User: The target is an FeS cluster biogenesis domain-containing protein from Methanocella.

Target sequence: MKVTDKAAEQLKTLLDKEQKKDSLIRIYFAGYSCSGPQYAPALDMEKKEEDVVTNMNGINVVYDRNLEKDLELFELDYIQTPYGEGFIVRNPSASCGSDCSGCH

Starting nanobody, numbered sequentially along the chain: QVQLQESGGGLVQAGGSLRLSCAASRSVSSRYPWNWYRQPPGMQRELVATILPRGPAYYADSVKGRFTISRDRARNTVYLQMNSLKPEDTGVYYCNAFRRRGKPGLASAYWGQGTQVTVSS

Folding the sequences together gives this model.
């Protein structure tokens, strides 16, 4: 799993401003789409014994050890578009471009 | 600041049933999943069940067909109905939920303190 420069910058600014530099960024399962499993980030003050904790681009990322293989190719990014902005966890190698109609 | 409290654990004979509850002290966002995890004695914690915002549920293979997760939005509570219990279901069961933050796409994670489930043969 990777954290992009853009996501790292946004998180560092947020954590510094809230005085929460010791917080962890948990990656959790958020459901399925047509392109497969979806994940999302959360602030988490608790590390569990079984969690994988890795500093990625200056961010302490945590997830259950059982997700390590599933998250291998995923990245935490921050996107900015004319329609909105926010954090996203995505597999940049995923080839699903548009055919997700069957999941809705 | 949300507090999660699990209840309903205890000692039960193999083949029996238990219903766990996890009550939130405040409403959690309906746009995020609720999870049940368990930690068997001397083993790693594992995800047991997830209920998604629109209601689809997902289960670990070891509990599929025996466990059912459900949600009561009015009571800010999630349940785990555990049927046909086995000794290998023994462990501490944890509830996990999330709340929305101001920055889009980033939530806050919350955990309960756990409730012990012991299944005797």
């Amino acid at each position: 799993m990777k954290v992009t420069d853009k996501a790292a910058e946004q998180l560092k600014t947020l954590l510094d401003k809230e005085q929460k530099k010791d917080s962890l960024i948990r990656i959790y399962f958020a459901g399925y789409s047509c392109s497969g499993p979806q994940y999302a980030p959360a602030l988490d003050m608790e590390k569990k014994e079984e969690d994988v904790v890795t500093n990625m681009n200056g961010i302490n990322v945590v997830y259950d050890r059982n997700l390590e293989k599933d998250l291998e190719l995923f990245e935490l990014d921050y996107i900015q578009t004319p329609y909105g902005e926010g954090f996203i966890v995505r597999n940049p190698s995923a080839s699903c471009g548009s055919d997700c109609s069957g999941c809705h | 600041q949300v507090q999660l409290q699990e209840s309903g654990g205890g000692l039960v004979q193999a083949g029996g049933s238990l219903r766990l509850s996890c009550a939130a002290s405040r409403s959690v966002s309906s746009r995020y999943p609720w999870n049940w995890y368990r930690q068997p004695p001397g083993m790693q914690r594992e995800l047991v069940a997830t209920i998604l915002p629109r209601g689809p549920a997902y289960y670990a293979d070891s509990v599929k067909g025996r466990f059912t997760i459900s949600r009561d939005r009015a009571r800010n509570t999630v349940y785990l109905q555990m049927n046909s219990l086995k000794p290998e279901d023994t462990g501490v069961y944890y509830c996990n939920a999330f709340r929305r933050r101001g920055k889009p796409g980033l939530a806050s994670a919350y955990w309960g303190q756990g409730t012990q489930v012991t299944v005797s043969s």

Model: All structures and effects here are computed, not measured, and come from comparing how a model rates each predicted interface.

User: The first trial is L52->S, in the binder's CDR2, where leucine rests against target G31. What happens?

Model: It is predicted to impair binding severely. Serine only grazes target A30 and G31. Glycine leaves the target's backbone exposed, and a leucine probably covers it in a way that a short polar side chain cannot. The starting design remains the reference.

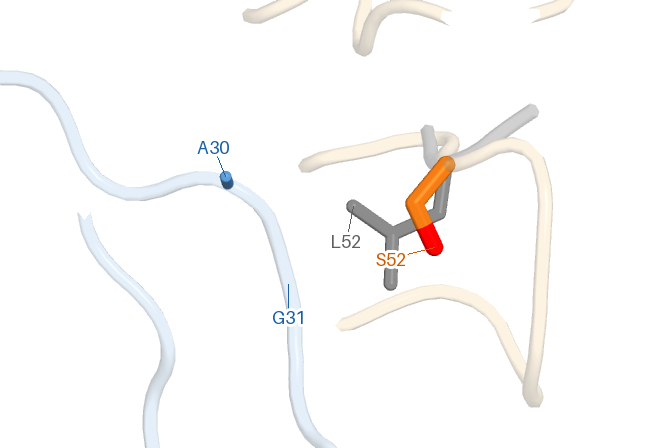
L52->S near target A30 and G31, with the old side chain gray, the new one orange and target residues blue. Dashes in these pictures mark polar contacts in a single prediction; the text goes by what most predictions agree on, which may be fewer bonds.

User: What about Y58->H/L106->F? Binder Y58 in CDR2 touches target F29 and Y32, while L106 in CDR3 sits among target L11, P41, A42 and F87.

Model: This variant is expected to be a much weaker binder and is dropped. Histidine keeps Y32 but loses F29. Phenylalanine reaches further, adding target L14, I25 and L43, yet binder A107 loses its backbone hydrogen bond to target P41. The ring may displace the loop, though either edit could be responsible.

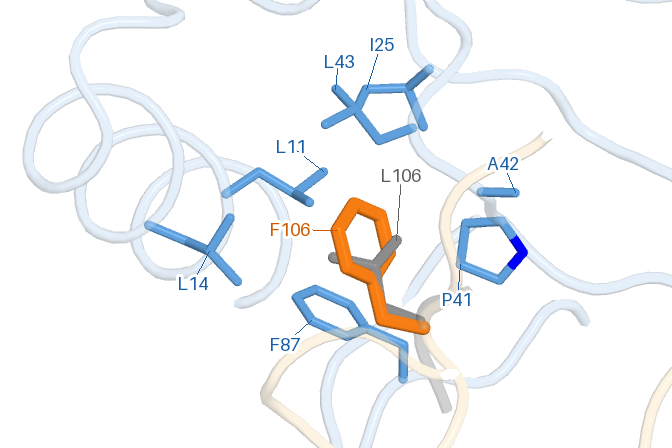
L106->F among target L11, L14, I25, P41, A42, L43 and F87.

User: And L106->Q alone, in that same nonpolar pocket?

Model: It is far less likely to bind, by the model, which finds no reliable placement for the nanobody. There are no new contacts to interpret, but burying a polar amide among hydrophobic side chains is usually costly. The reference keeps its leucine.

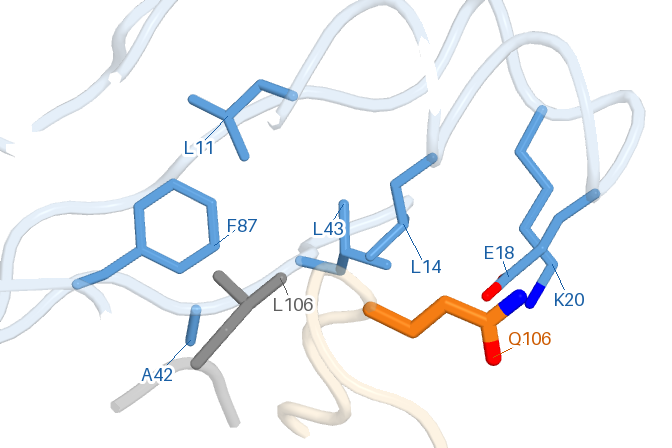
L106->Q laid onto the reference's pose, with target L11, L14, E18, K20, A42, L43 and F87.

User: Next is F98->L/G105->D, both in CDR3. F98 contacts target Y28 and A42, and G105 just brushes target P41 and F87.

Model: The pair is predicted to be damaging and is set aside. Leucine retains Y28 but not A42, and aspartate finds no lasting partner. Nearby, binder K103 loses target Q10, E85 and F87. Poorer coverage at 98 or a loop disturbed by replacing its flexible glycine could each explain this.

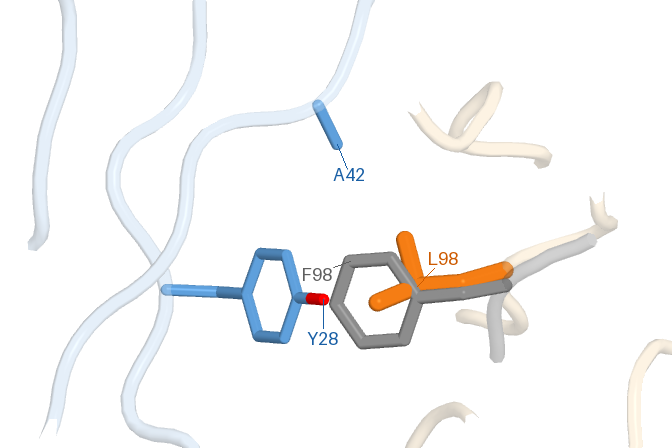
F98->L beside target Y28 and A42.

User: How does L106->F/A109->T fare? L106 fills the pocket, and binder A109 lies against target D44, with a backbone hydrogen bond to target L43.

Model: The model predicts greatly impaired binding, so neither edit stays. Threonine keeps alanine's contacts and adds A42, and phenylalanine again extends to L14, I25 and L43. However, binder T50 and Y58 both come off target F29, and K103 loses Q10. Crowding in CDR3 may shift the whole nanobody, but the edits cannot be separated.

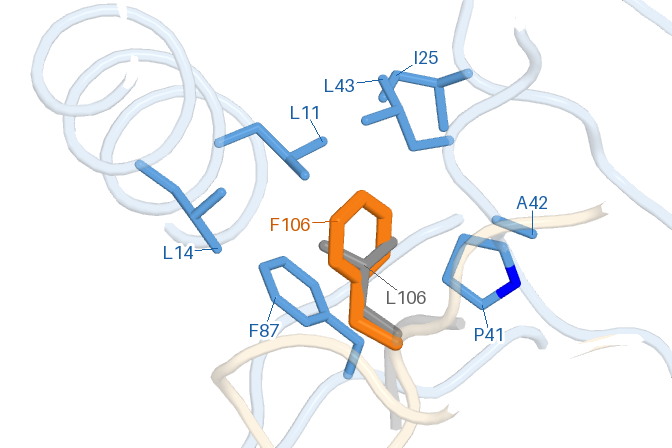
L106->F with target L11, L14, I25, P41, A42, L43 and F87.

User: What does A107->Y do? This CDR3 alanine pairs its backbone with those of target P41 and L43.

Model: It is predicted to be highly damaging. Tyrosine touches A42 and holds the bond to L43, but the bond to P41 goes. Binder Y58 also loses target F29, and framework W111 loses target R26 and E46. A loop lying this close to a target strand probably has little room for a ring. Alanine stays.

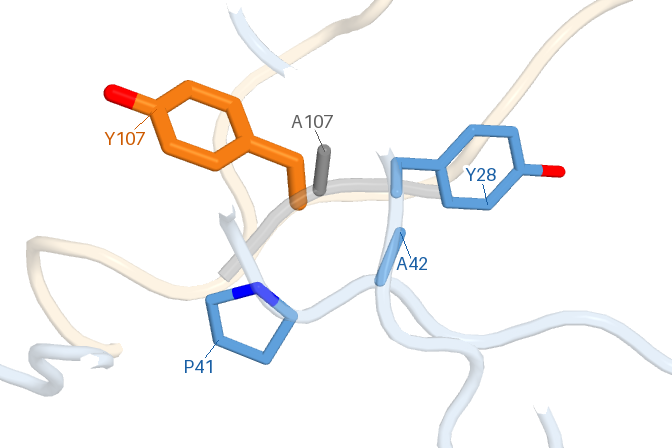
A107->Y with target Y28, P41 and A42.

User: Suppose the pocket by target L11, P41, A42 and F87 receives tryptophan, through L106->W?

Model: That variant is expected to be a weaker binder, leaving the reference unchanged. Tryptophan gains L14, I25 and L43 but gives up P41. The loop's contacts rearrange: binder S108 and A109 meet target M45, while K103 loses Q10 and F87. The pocket seems to accept this bulk only at a cost to neighboring interactions.

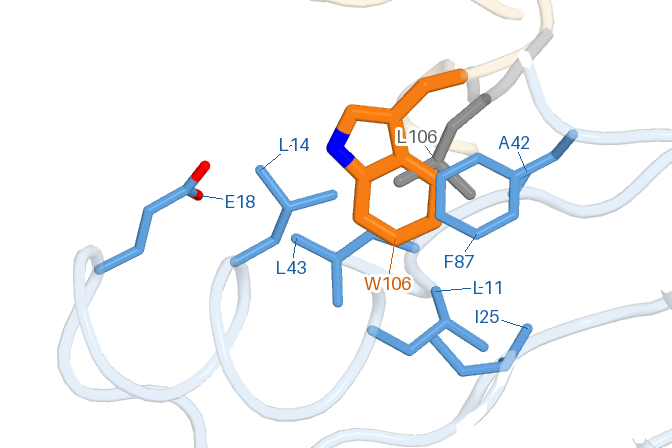
L106->W with target L11, L14, E18, I25, A42, L43 and F87.

User: Now K103->R in CDR3. The lysine hydrogen-bonds to target Q10, forms a salt bridge with E85 and lies along L14, Y78 and F87.

Model: The edit is predicted to be tolerated, with no clear gain, so it is not carried forward. Arginine keeps the hydrogen bond and nonpolar contacts without the E85 salt bridge, suggesting that this charge pair is dispensable.

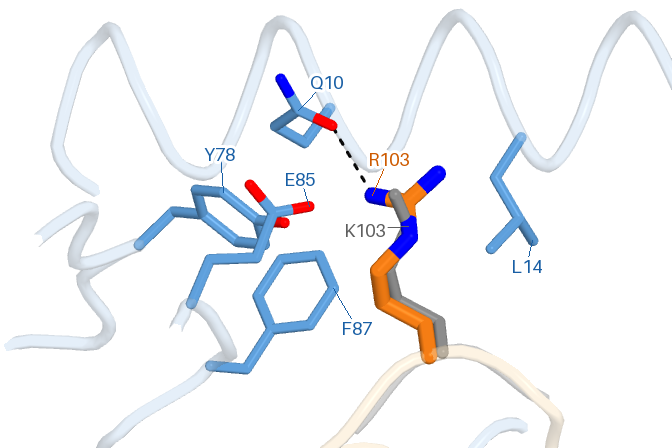
K103->R with target Q10, L14, Y78, E85 and F87.

User: What of T50->K/S108->F? Binder T50 in CDR2 touches target F29, and S108 in CDR3 only skims target A42 and L43.

Model: Together they make the nanobody much less likely to bind, by the model, and are discarded. Phenylalanine reaches target E18, K20 and L43, but lysine makes no persistent contact. Binder L52 loses G31 and Y58 loses F29, so CDR2 appears to lift away. A long, charged side chain may suit that aromatic patch poorly, though the new ring could also contribute.

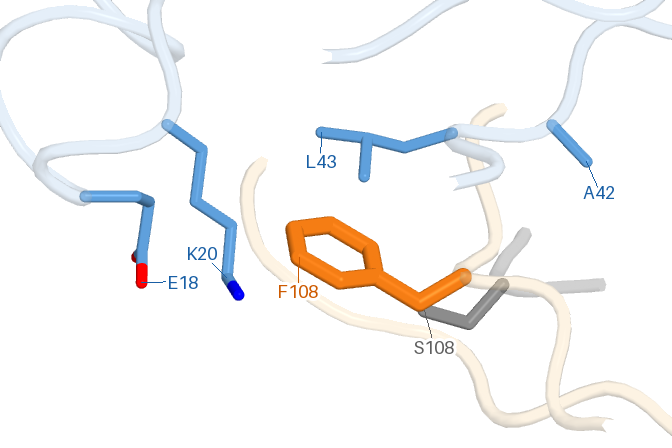
S108->F with target E18, K20, A42 and L43.

User: Then R101->Y/K103->G, in CDR3? R101 forms a salt bridge with target E18, touches L43 and sits near the like-charged K20. K103 spans target Q10, L14, Y78, E85 and F87.

Model: This is predicted to impair binding, so the reference stands. Tyrosine keeps only L43, and glycine has no stable hold on the target. Losing the E18 salt bridge, the lysine's contacts or both probably outweighs any relief from repulsion by K20.

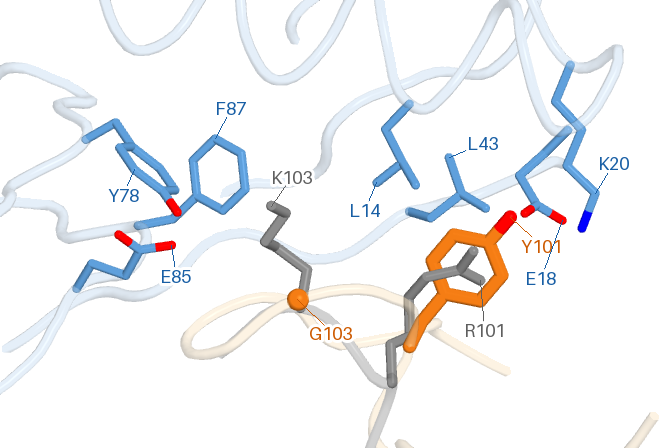
R101->Y/K103->G with target L14, E18, K20, L43, Y78, E85 and F87.

User: What happens with F98->Y, where the binder's ring meets target Y28 and A42?

Model: It is predicted to be advantageous, and this variant becomes the reference. Tyrosine touches the same residues, preserving the aromatic contact. No new hydrogen bond appears for its hydroxyl, so the contacts do not explain the gain.

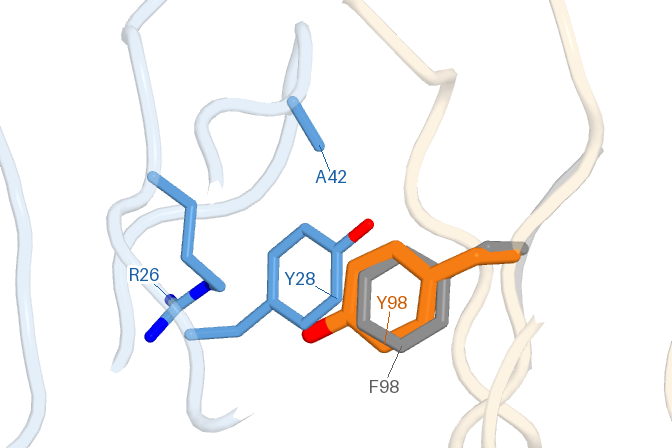
F98->Y with target R26, Y28 and A42.

User: On that reference, what about A107->Y/S108->D? A107 makes the backbone bonds to target P41 and L43, and S108 is at the fringe of A42 and L43.

Model: The result is expected to be a far weaker binder and is not kept. Tyrosine contacts target Y28, A40 and A42 with its backbone bonds intact, while aspartate stays peripheral. Binder L106 trades A42 for L43. Tyrosine is the likelier cause, given its effect alone, and broken backbone bonds cannot be the whole explanation.

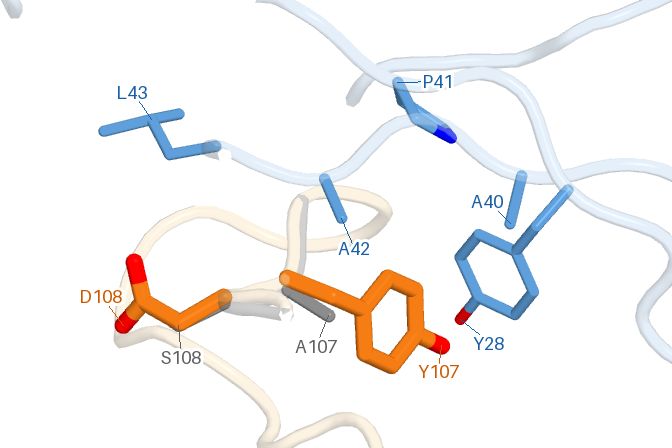
A107->Y/S108->D with target Y28, A40, P41, A42 and L43.

User: And T50->S/K103->L? In this reference, T50 only lightly contacts target F29, and K103 engages target Q10, Y78, E85 and F87.

Model: Predicted binding is essentially unchanged, and the reference stays. Serine makes no regular contact, while leucine lies against L14 and F87 without lysine's polar interactions. Unless the edits offset each other, position 103 seems to need some nonpolar reach more than a positive charge.

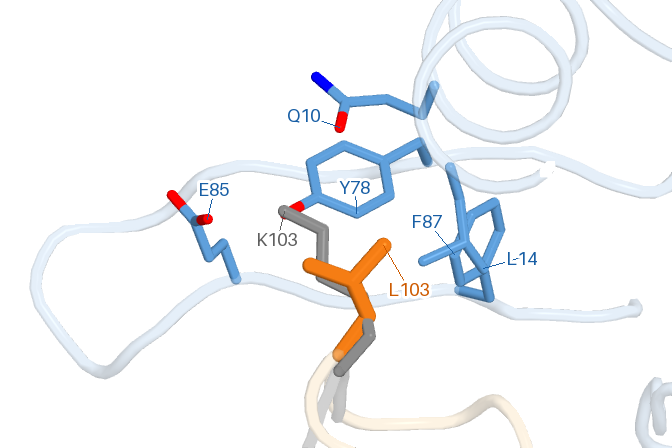
K103->L with target Q10, L14, Y78, E85 and F87.

User: How about P104->I/A107->Y? In CDR3, P104 has a backbone hydrogen bond to target F87, and A107 has its bonds to P41 and L43.

Model: The combination is predicted to be severely damaging and is dropped. The backbone bonds survive, isoleucine adds contact with F87, and tyrosine again meets Y28, A40 and A42. Binder K103 loses Y78 and E85. Bulk at 107 remains the main suspect, so this says little about isoleucine itself.

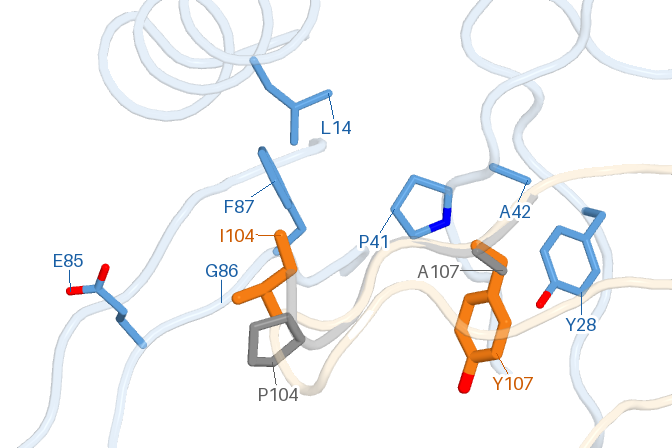
P104->I/A107->Y with target L14, Y28, P41, A42, E85, G86 and F87.

User: Next comes P33->Q/S108->D. Binder P33 in CDR1 rests on target Y28, and S108 has only glancing contact with A42 and L43.

Model: These edits are predicted to improve binding, and both join Y98 in the new reference. Glutamine keeps Y28 and adds a hydrogen bond to the backbone of target F29, which proline cannot donate. Aspartate remains marginal. Binder L47, Y58 and Y98 gain target F29, G31 and R26 respectively, although binder Y37 loses target D64. The new bond is a plausible cause, but neither edit is tested alone.

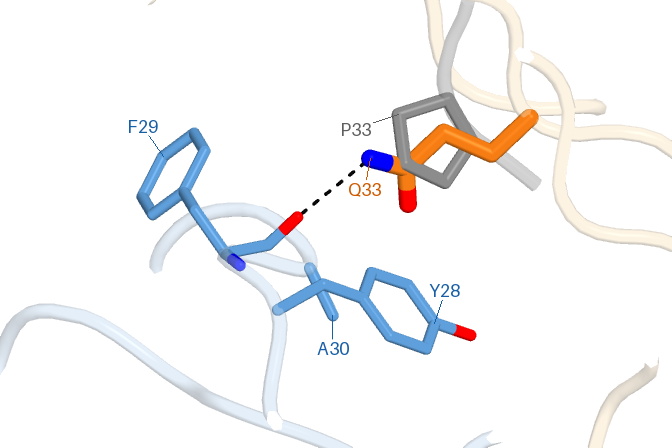
P33->Q with target Y28, F29 and A30.

User: What does Y58->R do, now that this binder tyrosine covers target F29, G31 and Y32?

Model: The variant is less likely to bind, by the model, so tyrosine stays. Arginine holds only Y32. Like histidine earlier, it loses F29, suggesting that a broad, uncharged ring best covers this aromatic patch.

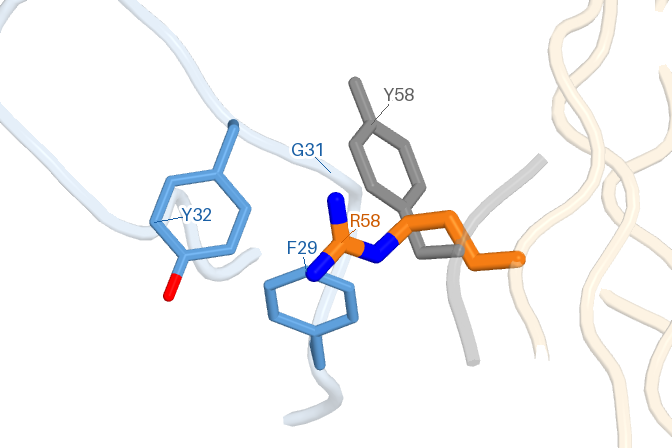
Y58->R with target F29, G31 and Y32.

User: And L106->I/A107->L? Binder L106 currently contacts target L11, P41, L43 and F87. A107 nestles against Y28 and A42 alongside its backbone bonds.

Model: A much weaker binder is expected, and the reference is retained. Isoleucine gains A42 but loses L11. Leucine at 107 keeps the backbone bonds but loses Y28 and A42. Altered branching at 106 and extra bulk at 107 could each spoil a close fit, even though both side chains remain hydrophobic.

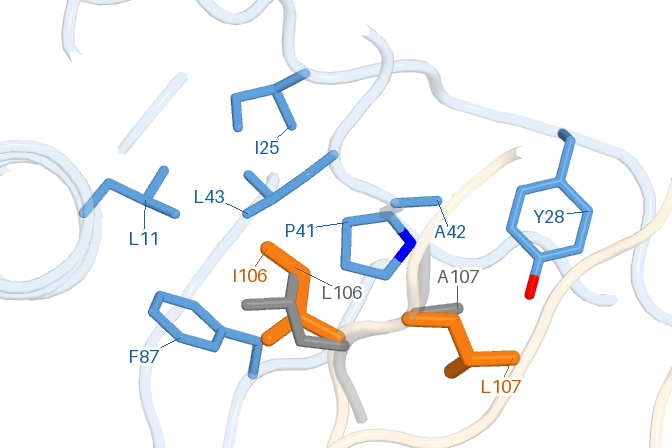
L106->I/A107->L with target L11, I25, Y28, P41, A42, L43 and F87.

User: Which design is best overall?

Model: The one carrying P33->Q/F98->Y/S108->D. It is expected to be a much stronger binder than the starting design, and the model is confident in its interface.

Its sequence: QVQLQESGGGLVQAGGSLRLSCAASRSVSSRYQWNWYRQPPGMQRELVATILPRGPAYYADSVKGRFTISRDRARNTVYLQMNSLKPEDTGVYYCNAYRRRGKPGLADAYWGQGTQVTVSS

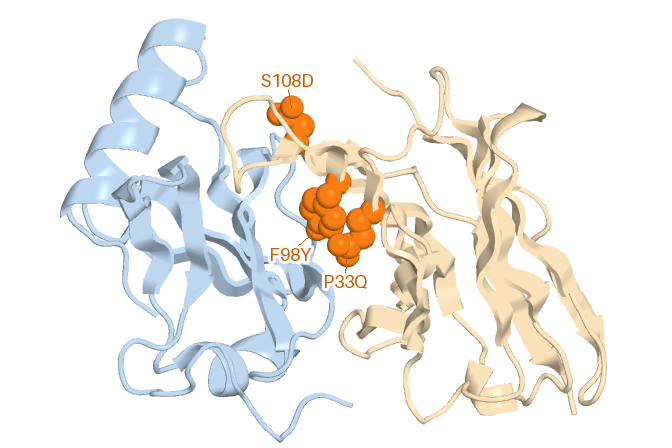
The whole final complex, with the target pale blue, the binder pale orange and side chains that differ from the start as orange spheres.

User: What does this target want from a binder?

Model: The predictions favor a CDR3 that lies close to the target, with the backbones of binder P104, A107 and A109 bonded to target F87, P41 and L43. They favor leucine at 106, in the hydrophobic pocket by target L11 and F87, and a small alanine at 107.

Along target Y28 to Y32, they favor tyrosine at binder 98 and 58, leucine at 52 and, tentatively, glutamine at 33 to bond with the F29 backbone. In the best design, binder R101 pairs with target E18, framework R45 with D51 and D64, and W111 with D44, though none is tested alone. Position 103 is more forgiving, accepting arginine and, alongside T50->S, leucine.

The predictions argue against polar or oversized residues at 106, bulk at 107, and substitutions that uncover target F29 or G31. Extra contact from a larger side chain does not by itself favor predicted binding, and here it often comes with losses elsewhere.